# Minibinder mutations against ADP-ribosylation factor

The target was ADP-ribosylation factor from Hexamita inflata.

Target sequence: MGQSLQQYISYSDYKILMLGLDGVGKTQLLYRLKTKKQIAPNPTTGFNVEILQLKHKRPITIWDIGGQEQRRELWVHYLQNTQLVMYVIDSTDRDPDRIQQSKNELEKLLNYEQLANIPFVILFNKTDLPQAMNNKEIQDIFKISIDLKQIITSHKTLATKTTATSNKSVKQILKLLERVIIGNK

Starting binder sequence: MKTVNERVREVLAIAERMGDDEVMKYLMALAELLVKILRKPDGSNKKYKKLFDELEEKFYKLVEEKLKQ

A model of the two together, with the target as the first chain:
């Protein structure tokens, strides 16, 4: 039998799960959210974890989980004690199979009981590139309205466009996270 | 001498390969301890390092028991 893990676990941090297919730019976005200097380069692993300090509040922890197809089945193991999901979509990836994979994984996440009532922030990344989807294309393909709060499968959801290389875009994401975190308290 | 980061990477590789629910719970607990170790650089992380060592040993014992089955 397994041993009790309670003596080793303290849930003092606000846990954010960053998910999405491989190649959507999650790791670069995580690095930008942390600052230009990372605490230490993480070696190549199945996930990256970074700690963000929001203005004299408890630190938040962002878990960037690998998005390769064979790793997506492991996502279910990372859901416990999640307080916000950031789902990242590559707005330049117009491959119908990749679009469908992204939609399928998001739908699965929205239906997990472990994530019931957890807010979702959906990030359409790489919007600085000319081939990026516009708001109408996003609405037609994903049925998601940019910058409007909405309810998707009982989750409070907000979708926005991001460019990981823009300091302005990164600041807007940080302000959004602060509002969502504070708004729940 | 292996760092805590290197040790977590090894634990992660084993746990993800096995896909066992209980083994994955130990991985998540080890990862939470790593976060606490990294967050408190002022030396107050000694208790978390000690807890990490204890849990890592239990992780490997659990893996061995699962592989016997």
């Amino acid at each position: 039998m397994g041993q009790s893990l309670q003596q080793y676990i303290s849930y003092s941090d606000y846990k954010i799960l960053m998910l999405g297919l491989d190649g959507v730019g999650k790791t670069q976005l995580l690095y930008r959210l942390k600052t230009k200097k990372q605490i230490a380069p993480n070696p190549t692993t199945g996930f990256n974890v970074e700690i963000l300090q929001l203005k004299h509040k408890r630190p938040i922890t962002i878990w960037d989980i690998g998005g390769q197809e064979q790793r997506r089945e492991l996502w279910v193991h990372y859901l416990q004690n999640t307080q916000l999901v950031m789902y990242v979509i590559d707005s330049t990836d117009r491959d119908p199979d990749r679009i469908q994979q992204s939609k399928n994984e998001l739908e699965k996440l929205l239906n997990y009981e472990q994530l019931a009532n957890i807010p979702f922030v959906i990030l359409f990344n790489k919007t600085d590139l000319p081939q990026a989807m516009n708001n109408k294309e996003i609405q037609d393909i994903f049925k998601i309205s940019i910058d409007l709060k909405q309810i998707i499968t009982s989750h409070k959801t907000l979708a926005t466009k991001t460019t990981a290389t823009s300091n302005k875009s990164v600041k807007q994401i940080l302000k959004l996270l602060e509002r969502v975190i504070i708004g729940n308290k | 001498m292996k760092t805590v980061n290197e040790r977590v990477r090894e634990v992660l590789a084993i746990a993800e390969r096995m896909g066992d629910d209980e083994v994955m719970k130990y991985l998540m607990a080890l990862a939470e301890l790593l976060v606490k170790i990294l967050r408190k650089p002022d030396g107050s992380n000694k208790k978390y390092k000690k807890l990490f060592d204890e849990l890592e040993e239990k992780f490997y014992k659990l893996v061995e028991e699962k592989l016997k089955q």

All structures and binding effects described here were predicted by computation, and none was measured.

## Helices 1 and 2

Trial 1 changed the binder's R to Y at position 9 in helix 1 and, in helix 2, D to R at 21, K to I at 25 and L to I at 27. Predicted affinity was far lower. Binder R9 had rested against target T45 and binder D21 against target H77, while the other two only grazed the target. The mutant could not be placed reliably, so its contacts offered no explanation.

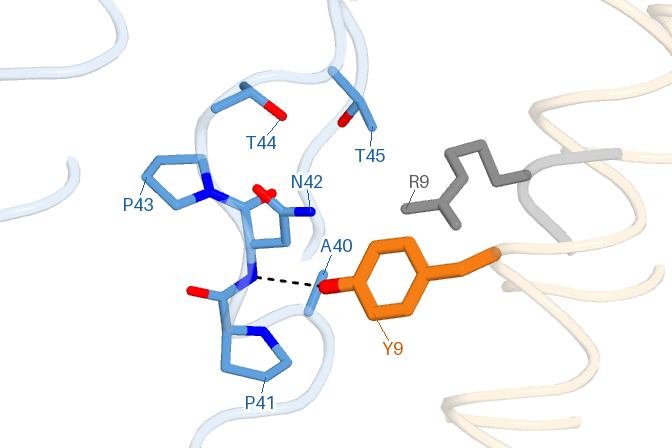
R to Y at position 9 near target P43, T44 and T45, with the old side chain gray, the new one orange and target residues blue. Throughout, dashed lines are the polar contacts of just the one model drawn; the description keeps to bonds found in a majority of the models.

Trial 2 made three mutations in helix 2: M to F at position 24, K to Q at 25 and E to V at 32. Predicted binding was greatly improved, and this became the running best. F24 kept the packing against target H77 and Y78, while Q25 lay against target L5 and hydrogen-bonded to target Q80. V32 touched target W63 as the glutamate had, but a nonpolar side chain may have suited that ring better. No single mutation could be credited.

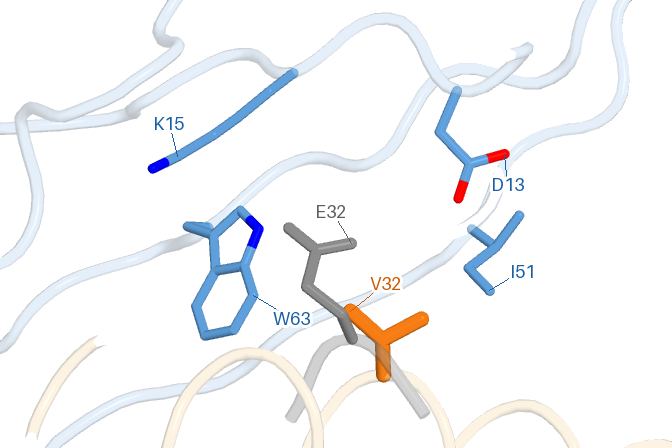
E to V at position 32, with target D13, K15, I51 and W63.

## Around the target's R71 and F47

Trial 3 combined E to K at position 16 in helix 1, G to H at 19 in the following loop and E to L at 54 in helix 3. It came out far behind in the prediction. E16 had formed a salt bridge with target R71, and lysine put a positive charge beside that arginine instead. H19 reached target L74, while L54 still touched target Y8 but could not hydrogen-bond to it.

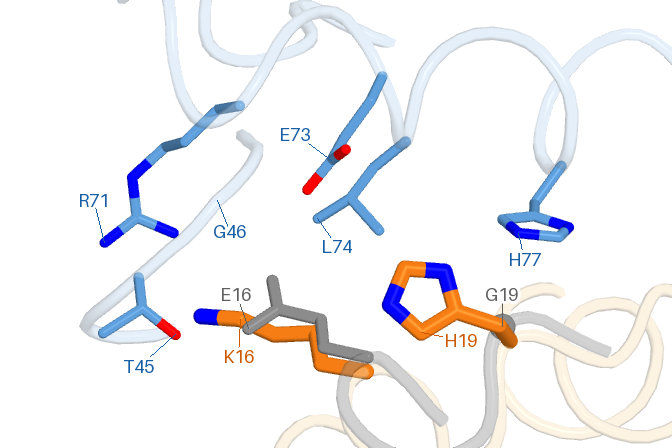
E to K at position 16 and G to H at 19, with target R71, L74 and H77.

Trial 4 paired E to K at position 16 with E to Q at 22 in helix 2. Predicted binding was reduced. The salt bridge to target R71 again gave way to like charges, and position 22 lost its contact with target M1. Repulsion was a plausible cost in both trials, although K16 was never tested alone.

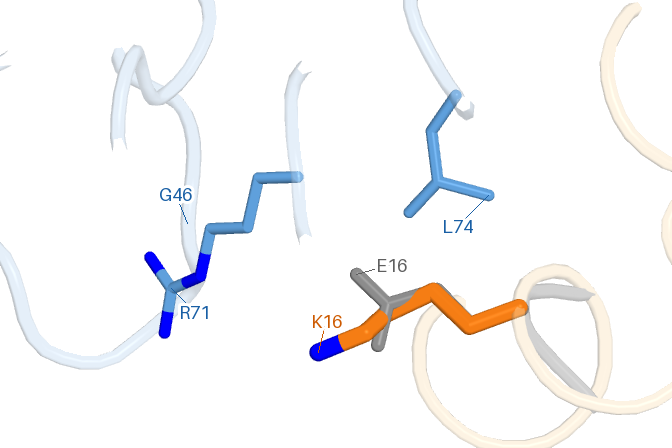
E to K at position 16, with target G46, R71 and L74.

Trial 5 changed L to F at position 12 in helix 1 and, in helix 2, D to E at 21, L to F at 33 and R to F at 39. The set was predicted to be strongly deleterious. F12 added target G46 to its contacts with T45 and F47, F33 added target Y11, and E21 kept the hydrogen bond to target H77. F39 lay against target I51 and P59 but gave up the arginine's salt bridge to target E50 and hydrogen bond to the I51 backbone. Those polar losses may have outweighed the extra packing.

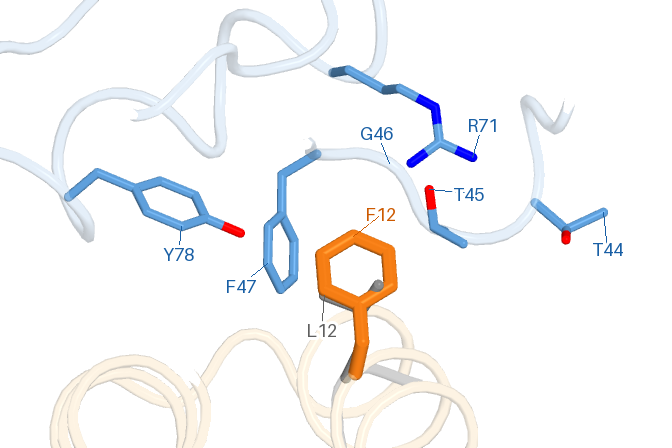
L to F at position 12, with target T45, G46 and F47.

## Around the target's H77, Y78 and W63

Trial 6 altered helix 2 with F to K at position 24, L to M at 27, M to F at 28 and R to Q at 39. Predicted affinity was much lower. The original residues at 24, 27 and 28 had together covered target F47, W63, H77 and Y78. A new charge or a rigid ring may have fitted poorly among these aromatics, but there was no dependable model of the complex to confirm it.

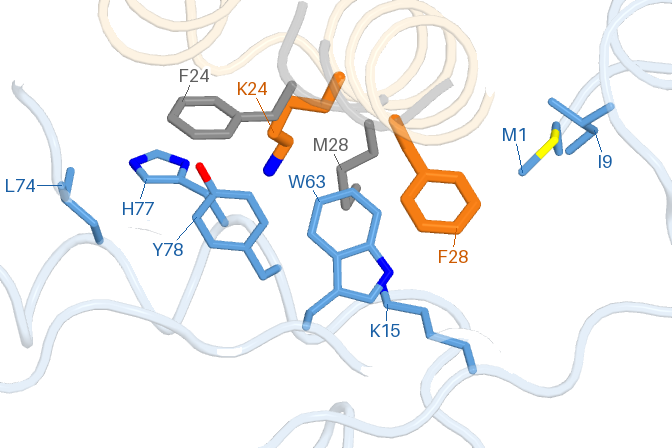
M to F at position 28 and F to K at 24, with target W63, H77 and Y78.

Trial 7 introduced G to A at position 19 in the loop, D to N at 21 in helix 2, and L to Q at 51 and K to L at 58 in helix 3. It came out ahead in the prediction, and all four were carried forward. A19 settled against target H77, which glycine had only brushed, and N21 kept the hydrogen bond to it. Q51 still touched target Y8, whereas L58 lost a hydrogen bond to that tyrosine. The added methyl group at 19 was one possible source of the gain.

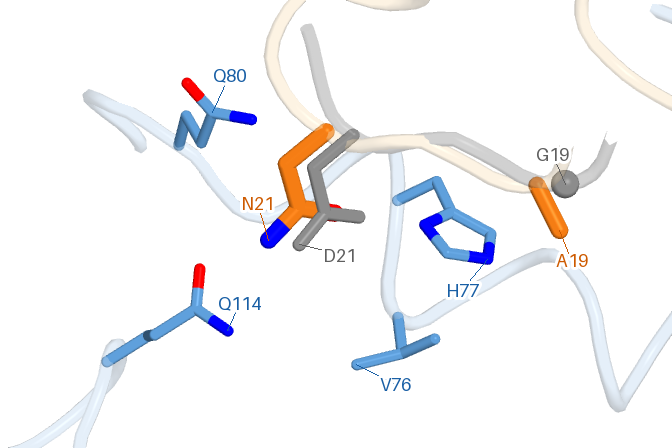
D to N at position 21 and G to A at 19, with target V76, H77 and Q80.

Trial 8 changed A to L at position 19 in the loop, with N to A at 21 and L to V at 33 in helix 2. Predicted affinity was lower. L19 stayed against target H77, but A21 could not hydrogen-bond to it, and V33 lost a marginal contact with target Y8. The missing polar group at 21 seemed the likeliest cause.

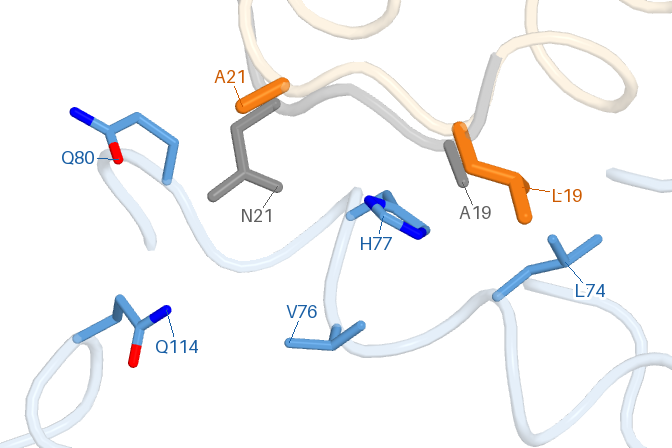
A to L at position 19 and N to A at 21, with target L74, H77 and Q80.

Trial 9 combined R to I at position 9 in helix 1, F to I at 24 and A to K at 31 in helix 2, and L to K at 55 in helix 3. Together they were predicted to be deleterious. Position 9 lost contact with target T44, while I24 still met target H77 and Y78. K31 added target V49 to the alanine's contacts with F47 and W63, but bringing a charge to this nonpolar patch was probably costly. K55 gained a hydrogen bond to the backbone of target Y8, while binder Q25 and E54 lost theirs to the target.

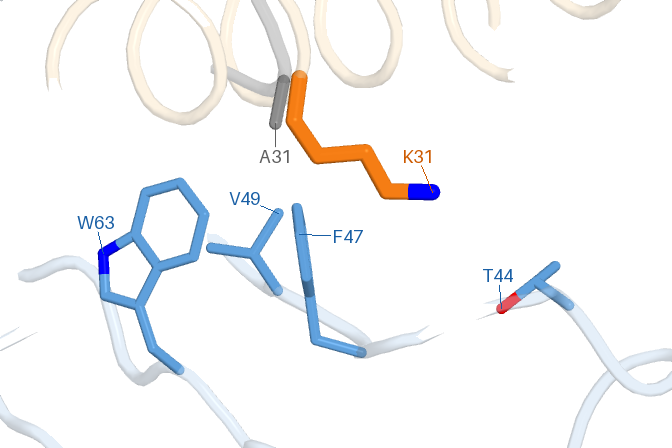
A to K at position 31, with target F47, V49 and W63.

Trial 10 also spanned all three helices, with R to F at position 9, F to Y at 24, M to S at 28 and E to K at 54. Predicted binding was sharply reduced. Y24 kept the phenylalanine's partners, but the short, polar S28 reached only target W63 and no longer Y78, which may have left the aromatic patch poorly filled. F9 lost the packing against target T44, and K54 lost the hydrogen bond to target Y8.

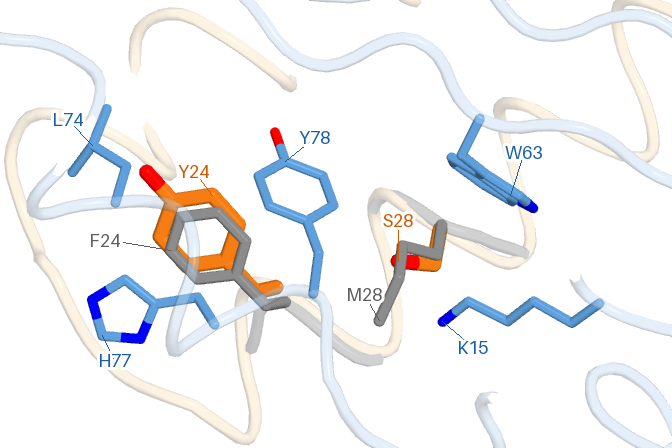
M to S at position 28 and F to Y at 24, with target W63, H77 and Y78.

Trial 11 shortened four side chains in helix 2: N to A at position 21, F to L at 24, Q to A at 25 and K to S at 36. The design fell far behind in the prediction. The mutations removed the groups that had hydrogen-bonded to target H77 and Q80, the ring beside target Y78 and the long chain against target I51. The binder's placement was uncertain, so the cause remained open.

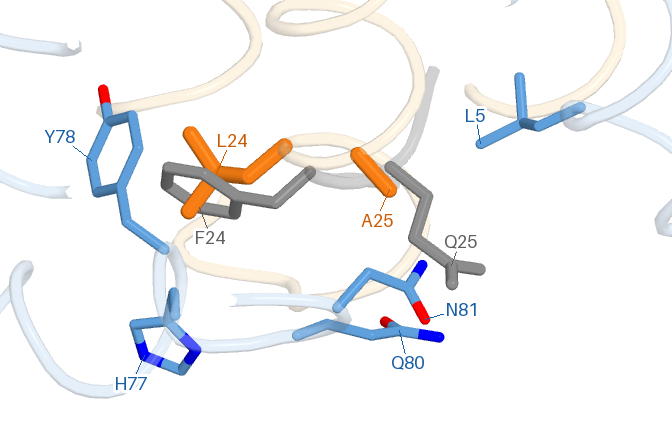
F to L at position 24 and Q to A at 25, with target L5, H77, Y78 and Q80.

Trial 12 changed N to D at position 21 and L to K at 27, both in helix 2. Predicted affinity was far lower. D21 kept the hydrogen bond to target H77 and had been present in an earlier running best, which made K27 the likelier cause. The lysine still touched target F47 and even hydrogen-bonded to target Y78, but that probably did not repay the cost of moving a charge out of water.

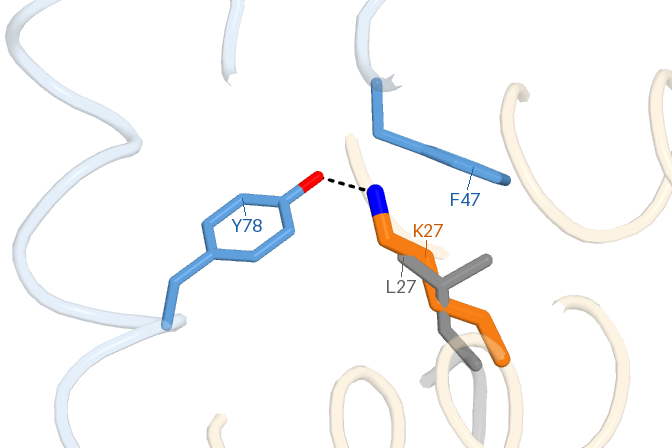
L to K at position 27, with target F47 and Y78.

Trial 13 brought together A to E at position 19 in the loop, and M to L at 28 and A to L at 29 in helix 2. The combination was predicted to be highly deleterious. The contacts did not explain this: E19 added target L74, L28 still met target W63 and Y78, and L29 pressed against target L5 and Y8, which alanine had only skimmed. Branched leucine may have fitted less well than flexible methionine, or the charge at 19 may have been unfavorable.

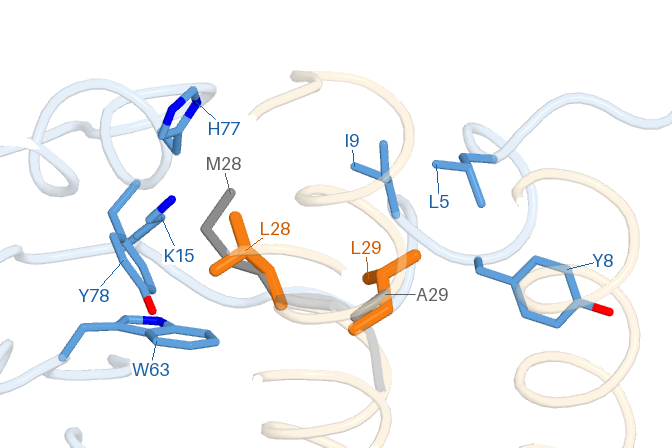
M to L at position 28 and A to L at 29, with target L5, Y8, W63 and Y78.

## The binder's loop and positions outside the interface

Trial 14 changed M to L at position 18 in helix 1 and L to E at 34 in helix 2. Predicted affinity was higher, and this became the running best. Neither position held a steady contact with the target before or after, so any effect was presumably indirect. Elsewhere, the backbone of binder A19 gained a hydrogen bond to target H77, and binder N21 switched its bond from target H77 to Q80. Binder Q25 moved its bond from target Q80 to the H77 backbone and lost contact with target L5.

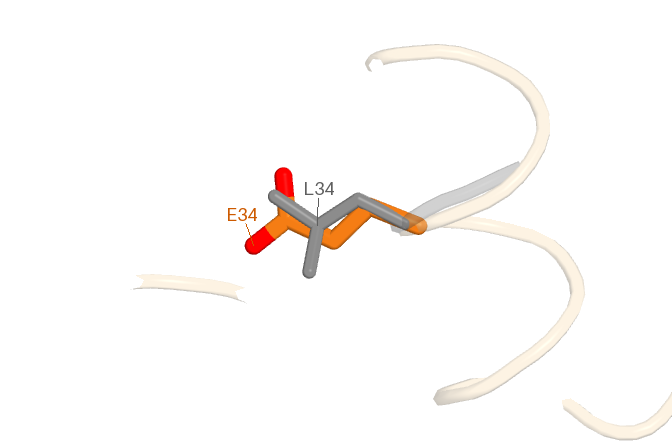
L to E at position 34, with no target residue near enough to be drawn.

Trial 15 made the mutations A to N at position 19 in the loop and N to L at 21 in helix 2. Predicted binding was reduced. N19 hydrogen-bonded to target H77 in place of the alanine's backbone bond, while L21 leaned on H77 and lost the bond to target Q80. As in trial 8, the result suggested that position 21 was better served by a polar side chain.

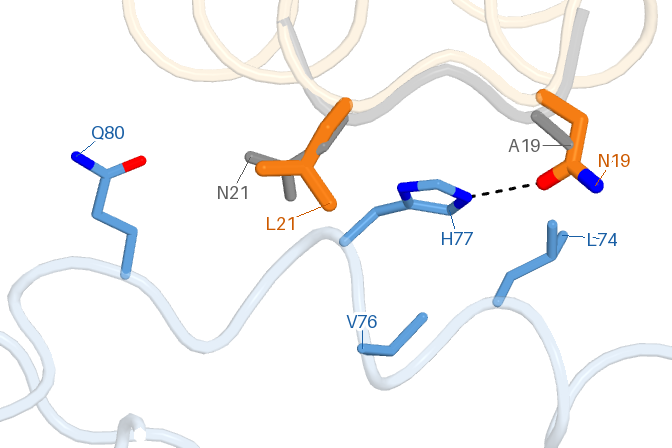
N to L at position 21 and A to N at 19, with target H77 and Q80.

## Along the target's N-terminal helix

Trial 16 changed A to L at position 29 in helix 2 and E to S at 65 in helix 3. The pair was predicted to be neutral and was not kept. L29 again made fuller contact with target L5 and Y8, while S65 lost a glancing contact with target M1. Leucine thus appeared tolerable at 29, which pointed to position 19 or 28 as the problem in trial 13.

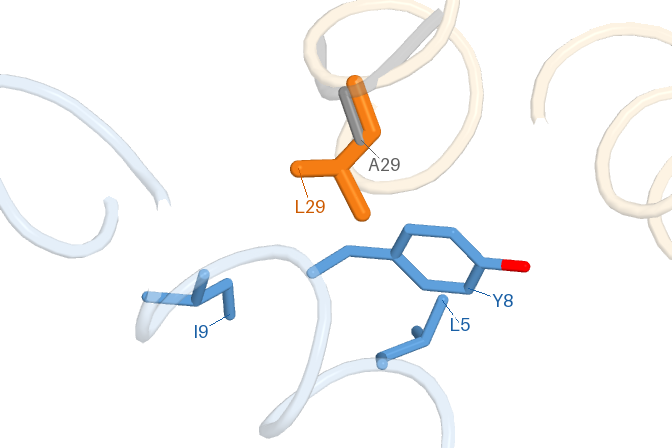
A to L at position 29, with target L5, Y8 and I9.

Trial 17 combined A to L at position 19 in the loop with Y to F at 26 in helix 2. Predicted binding was essentially unchanged, and the running best stood. L19 traded the backbone hydrogen bond to target H77 for packing against it, and F26 kept target L5 while adding M1. The tyrosine hydroxyl seemed dispensable, and the tolerance of L19 suggested that the other mutations had caused the loss in trial 8.

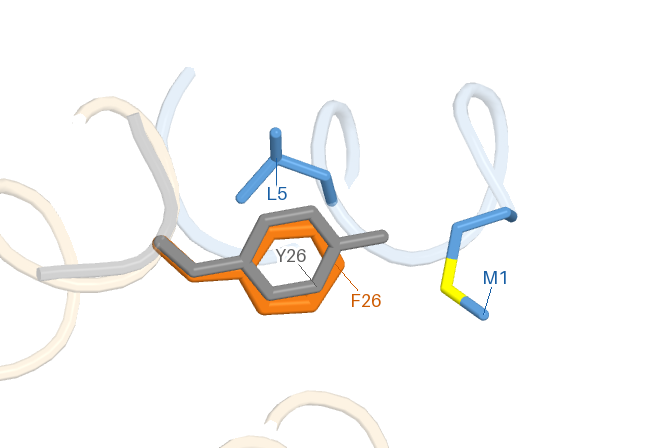
Y to F at position 26, with target M1 and L5.

## The whole interface

The overall best was the design from trial 14, which carried the mutations of trials 2, 7 and 14. Its predicted affinity was far higher than that of the starting binder, and its interface was modelled with confidence.

Final binder sequence: MKTVNERVREVLAIAERLADNEVFQYLMALAVLEVKILRKPDGSNKKYKKQFDELEELFYKLVEEKLKQ

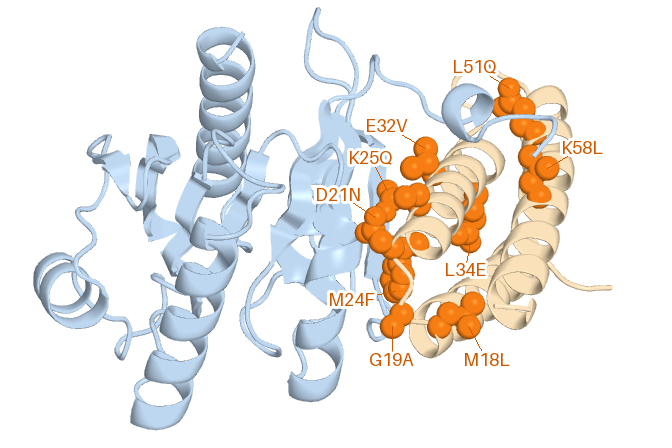
The final complex, with the target pale blue, the binder pale orange and side chains that differ from the start as orange spheres.

The predictions favored a nonpolar face on helix 2, where binder F24, L27, M28, A31 and V32 covered target F47, W63, H77 and Y78. Binder L12 also met target F47, and binder V35 extended the face to target V49 and I51. Around this core, they favored an acid at 16 opposite target R71, hydrogen-bonding side chains at 21 and 25 near target H77 and Q80, and arginine at 39 opposite target E50. Binder Y26, Q51, E54 and L55 held target L5 and Y8, with E54 supplying a hydrogen bond.

Because mutations were always tried in groups, these preferences remained inferences. The predictions argued against lysine at 16, 24, 27 or 31, a nonpolar residue at 21, and replacement of F24, M28, R39 or E54. Larger nonpolar side chains at 19 and 29 could be accommodated, but their packing brought no predicted gain.